Designing a minibinder for the GTE4 bromodomain

Our target was the bromodomain of transcription factor GTE4 from Arabidopsis thaliana.

Target sequence: GAGTKVFKNCSALLERLMKHKHGWVFNAPVDVKGLGLLDYYTIIEHPMDLGTIKSALMKNLYKSPREFAEDVRLTFHNAMTYNPEGQDVHLMAVTLLQIFEERWAVI

Starting binder sequence: QNPISPALLAAIKNFANKYKEKGGDSEIAEEIEYYYELLRNTDDKKEAQELLDKLEELIGEAQAQ

All the structures and binding outcomes described here were computed rather than measured.

We began with a candidate that mutated the binder's Ser5 to Phe, Ala7 to Leu and Ala10 to Leu. Predicted affinity decreased sharply, and no reliable binding mode emerged. Ser5, in a loop, had hydrogen-bonded to target Gln87 and Asp88, while the two helix 1 alanines only grazed the surface. A phenylalanine side chain cannot form such bonds, which may have contributed.

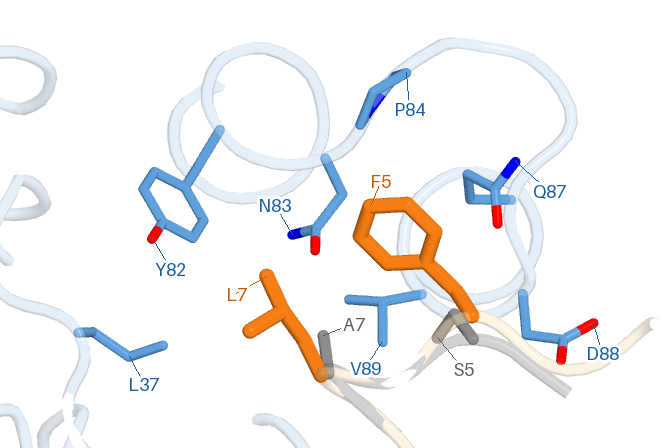
Ser5 to Phe and Ala7 to Leu, with old side chains gray, new ones orange, and target residues including Asn83, Gln87 and Asp88 blue. Here and below, any dashes link polar atoms that lie close in one sampled model; the text counts only contacts that most of the models share.

Returning to the start, we tried Leu8 to Arg, Ile12 to Ser and Leu52 to Trp. This was predicted to be strongly deleterious, and the binder's placement became uncertain. On helix 1, Leu8 had nestled among target Trp24, Asp88, Val89 and Met92, with Ile12 also against Trp24. Charged and polar replacements probably suited that largely greasy patch poorly.

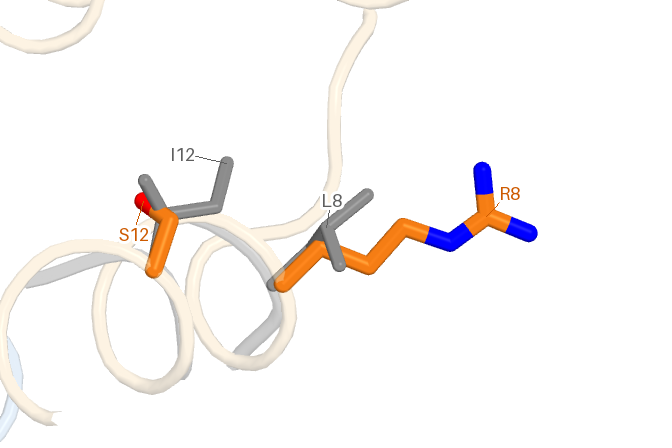
Leu8 to Arg and Ile12 to Ser, with the old binder overlaid on the new pose and no target residue near enough to draw.

Next came Asn14 to Ser, Glu61 to Lys and Gln63 to Glu. Predicted affinity increased, making this the best design so far. On helix 1, Ser14 kept asparagine's hydrogen bond to target Asp31 and now rested against that residue too. Binder Ala10 settled against target Leu35, although binder Lys18 lost its salt bridge to Asp31. On helix 3, Glu63 stayed against target Trp24 and added a hydrogen bond to target Asn27, while Lys61 made no lasting contact. We could not credit any one mutation.

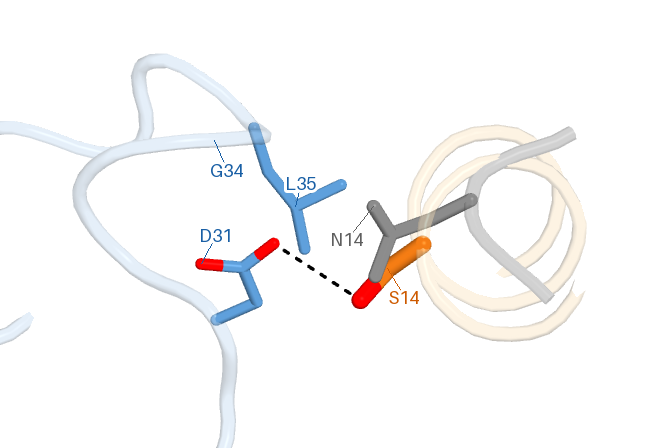
Asn14 to Ser, beside target Asp31, Gly34 and Leu35.

On that new background, we tried Lys18 to Arg, Tyr19 to Leu and Glu63 to Gln. The set was predicted to be deleterious. Arg18 lay against target Ala28 instead of Asp31, and Gln63 only brushed target Trp24 and Asn27. The binder also lost Ser14's hydrogen bond and Phe15's contact with Trp24, suggesting a loosening along both contacting helices.

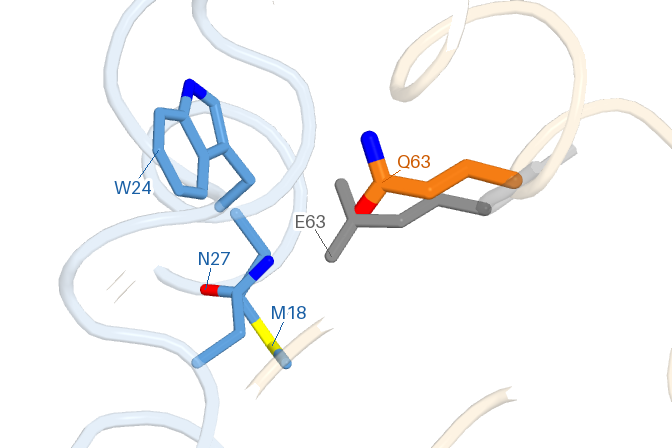
Glu63 to Gln, with target Met18, Trp24 and Asn27.

Another candidate combined Leu8 to Ala, Ile12 to Tyr, Ala29 to Asn and Ile59 to Val. Predicted affinity fell steeply, with no dependable model of the complex. Binder Leu8, Ile12 and Ile59 had all touched target Trp24. Shrinking two and enlarging the third plausibly spoiled the fit around its ring, since hydrophobic packing depends on shape.

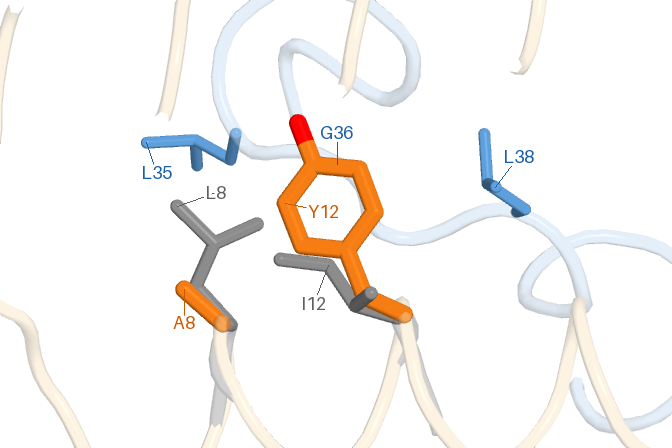
Leu8 to Ala and Ile12 to Tyr, with the old binder overlaid on the new pose near target Leu35, Gly36 and Leu38.

We then mutated Ser5 to Gln, Ser14 to Ala and Glu56 to Gln, which was predicted to be highly deleterious. The binder took up a different position, with Ala14 against target Tyr82 and Asn83, and Gln56 against target Leu35. Previously, Ser5 had hydrogen-bonded to target Asp88, Ser14 to target Asp31, and Glu56, on helix 3, to target His22 and Trp24. Together, those directional bonds may have helped set the orientation.

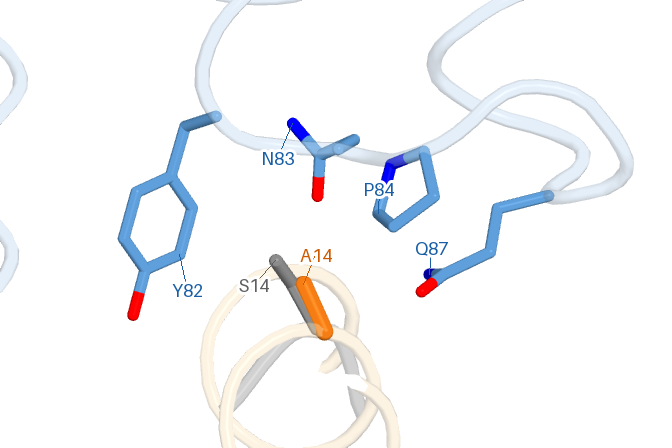
Ser14 to Ala, with the old binder overlaid on the new pose beside target Tyr82, Asn83, Pro84 and Gln87.

With Ala10 to Met, Ser14 to Tyr and Glu56 to Gln, predicted affinity again decreased greatly. The binder could not be placed with confidence, so any explanation was tentative. Larger side chains might have crowded target Leu35, where Ala10 and Ser14 had sat, and Gln56 removed a charged hydrogen-bond acceptor.

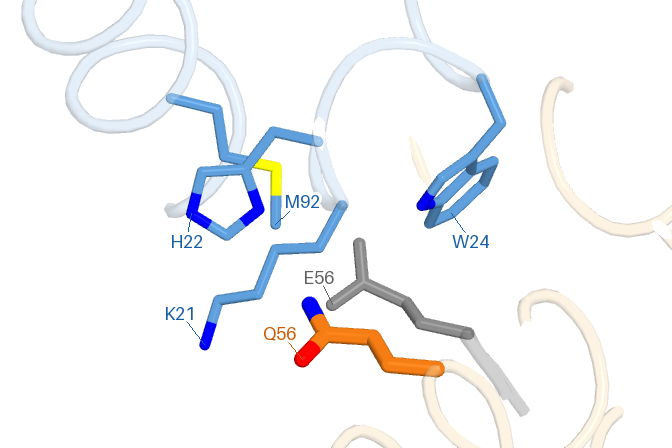
Glu56 to Gln, with target Lys21, His22, Trp24 and Met92.

The following candidate carried Leu8 to Ile, Ser14 to Glu, Leu52 to Phe and Asp53 to Glu. Its predicted affinity decreased. Isoleucine, which branches closer to the backbone, lost leucine's contact with target Trp24. Glu14 put a negative charge beside target Asp31, and Glu53 gave up a salt bridge to target Lys21. These costs apparently outweighed Phe52's packing against target Met92 and the return of binder Lys18's salt bridge.

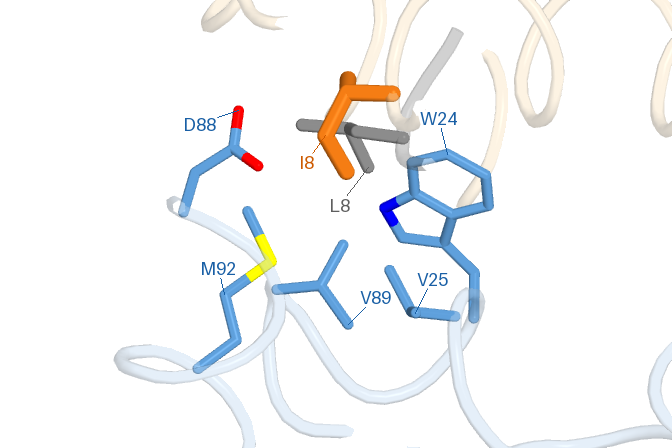
Leu8 to Ile, among target Trp24, Val25, Asp88, Val89 and Met92.

Then came Leu8 to His, Lys18 to Ile and Glu56 to Gln, a combination predicted to be strongly deleterious. His8 kept leucine's neighbors and even hydrogen-bonded to target Asp88, but burying a polar ring there may have been costly. Ile18 lost contact with target Asp31, and Gln56 bonded to target Trp24 but no longer to His22. Each candidate with Gln56 had fared badly, though none tested it alone.

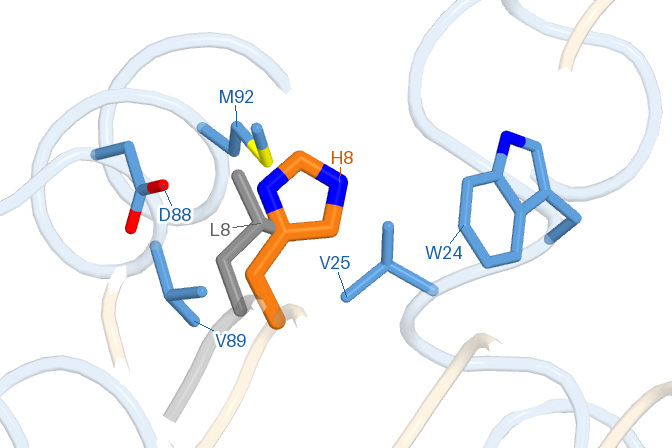
Leu8 to His, with target Trp24, Val25, Asp88, Val89 and Met92.

We next tried Ile4 to Phe, Lys13 to Met, Glu63 to Gln and Ala64 to Ser. Predicted affinity went down. Phe4, in the opening loop, leaned on target Asp88, Gln63 retained glutamate's contacts, and the other two had no stable partners on the target. The contacts did not explain this loss.

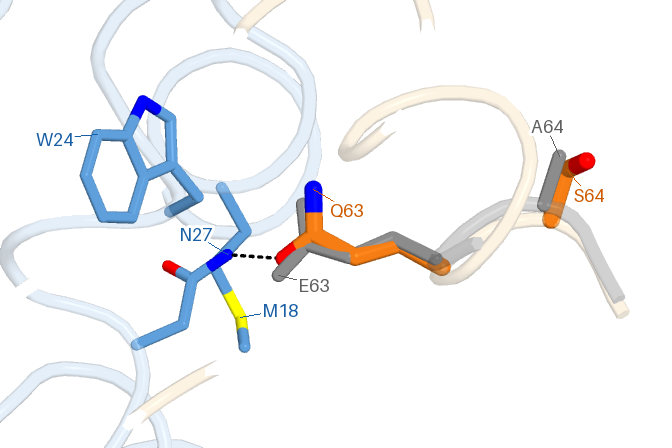
Glu63 to Gln and Ala64 to Ser, with target Met18, Trp24 and Asn27.

Ser14 to Arg, Phe15 to Tyr and Glu63 to Tyr came together and were predicted to be deleterious. Arg14 hydrogen-bonded to the target backbone at Trp24, Val25, Ala28 and Pro29, and Tyr15 stayed against Trp24. However, Tyr63 left target Trp24 and Asn27 for Glu15 and Lys19, and binder Lys18 came off target Asp31. The new bonds seemingly did not repay those losses.

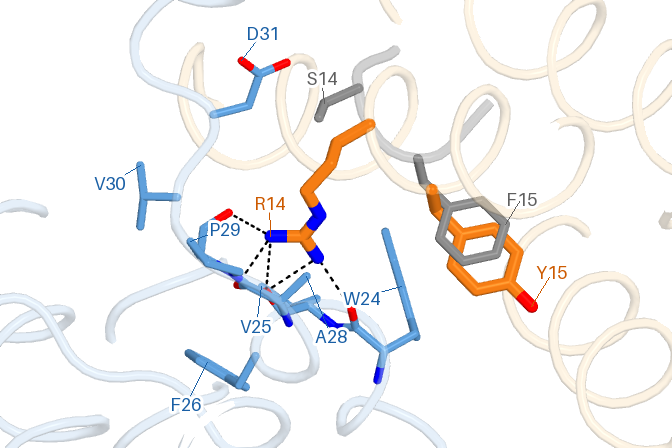
Ser14 to Arg and Phe15 to Tyr, with target residues including Trp24, Ala28, Pro29 and Asp31.

Another candidate brought Ile4 to Leu, Glu30 to Asp, Leu39 to Ala and Asp44 to Ser. Predicted affinity increased slightly, and this became the best design so far. Leu4 only skimmed target Asp88, as isoleucine had, and the others, in helix 2 and a loop, made no consistent target contact. Nothing in the contacts accounted for the small gain.

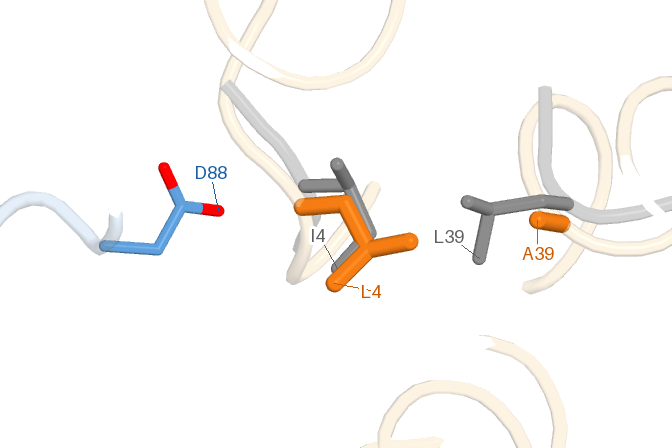
Ile4 to Leu and Leu39 to Ala, with target Asp88.

From there we tried Leu4 to Lys, Phe15 to Gln, Glu56 to Thr and Ile59 to Trp. Predicted affinity dropped sharply, leaving no trustworthy bound arrangement. Binder Phe15, Glu56 and Ile59 had all bordered target Trp24. Removing an aromatic ring, shortening a hydrogen-bond partner and adding bulk probably disrupted that enclosure.

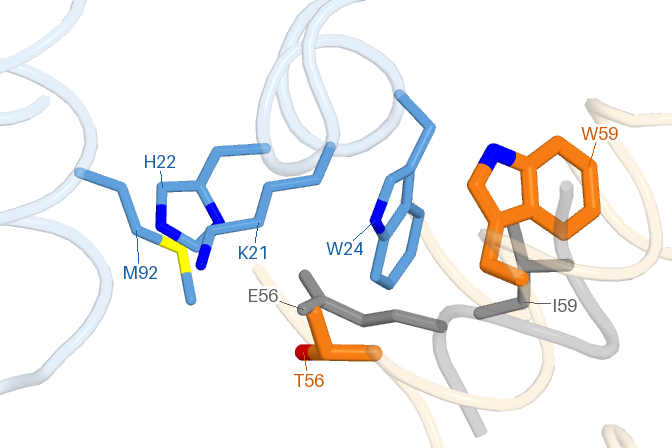
Glu56 to Thr and Ile59 to Trp, with target Lys21, His22, Trp24 and Met92.

Again starting from the best design so far, we mutated Ala11 to Leu, Asp43 to Thr and Leu51 to Tyr. This was predicted to be beneficial, and we kept all three. On helix 1, Leu11 touched target Trp24 as alanine had, perhaps covering the ring more fully. Thr43 and Tyr51 made no persistent target contact, though they could have contributed indirectly. Binder Ser14 lost its hydrogen bond to target Asp31 and its contact with Leu35, so neither appeared essential.

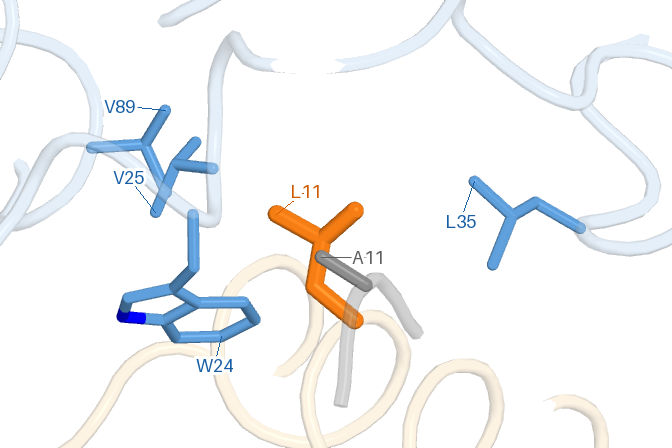
Ala11 to Leu, with target Trp24, Val25, Leu35 and Val89.

That candidate was the best overall, with a confidently modelled interface and a large predicted improvement over the start.

Final binder sequence: QNPLSPALLALIKSFANKYKEKGGDSEIADEIEYYYELARNTTSKKEAQEYLDKLEELIGKAEAQ

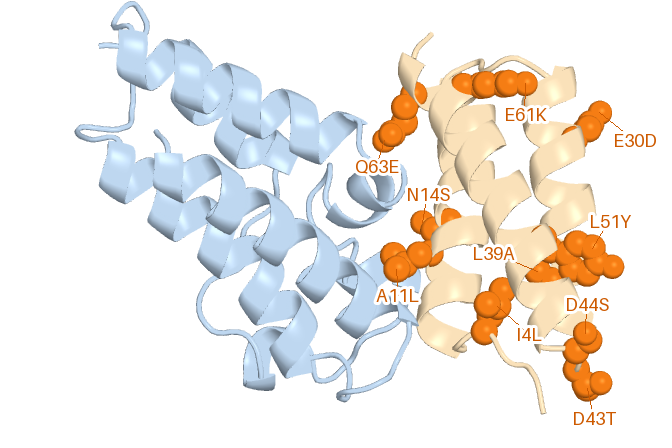
The final complex, with the target pale blue, the binder pale orange, and side chains that differ from the start as orange spheres.

So what did this target want? The predictions favored surrounding its Trp24 with hydrophobic binder side chains: Leu8, Leu11, Ile12 and Phe15 from helix 1, and Ile59 from helix 3, with Leu8 also reaching target Val89 and Met92. Around that core, they favored polar partners: Ser5 for target Asp88, a positive Lys18 for target Asp31, and the acidic Glu56 and Glu63, the former for target His22 and Trp24 and the latter for target Asn27. A small serine remained at binder position 14.

Because mutations always came in groups, the warnings were inferences too. The predictions argued against polar or reshaped side chains at binder positions 8 and 12, resizing Ile59, large or acidic residues at position 14, and replacing Ser5, Glu56 or Glu63. They favored preserving the fit around target Trp24 over collecting extra hydrogen bonds.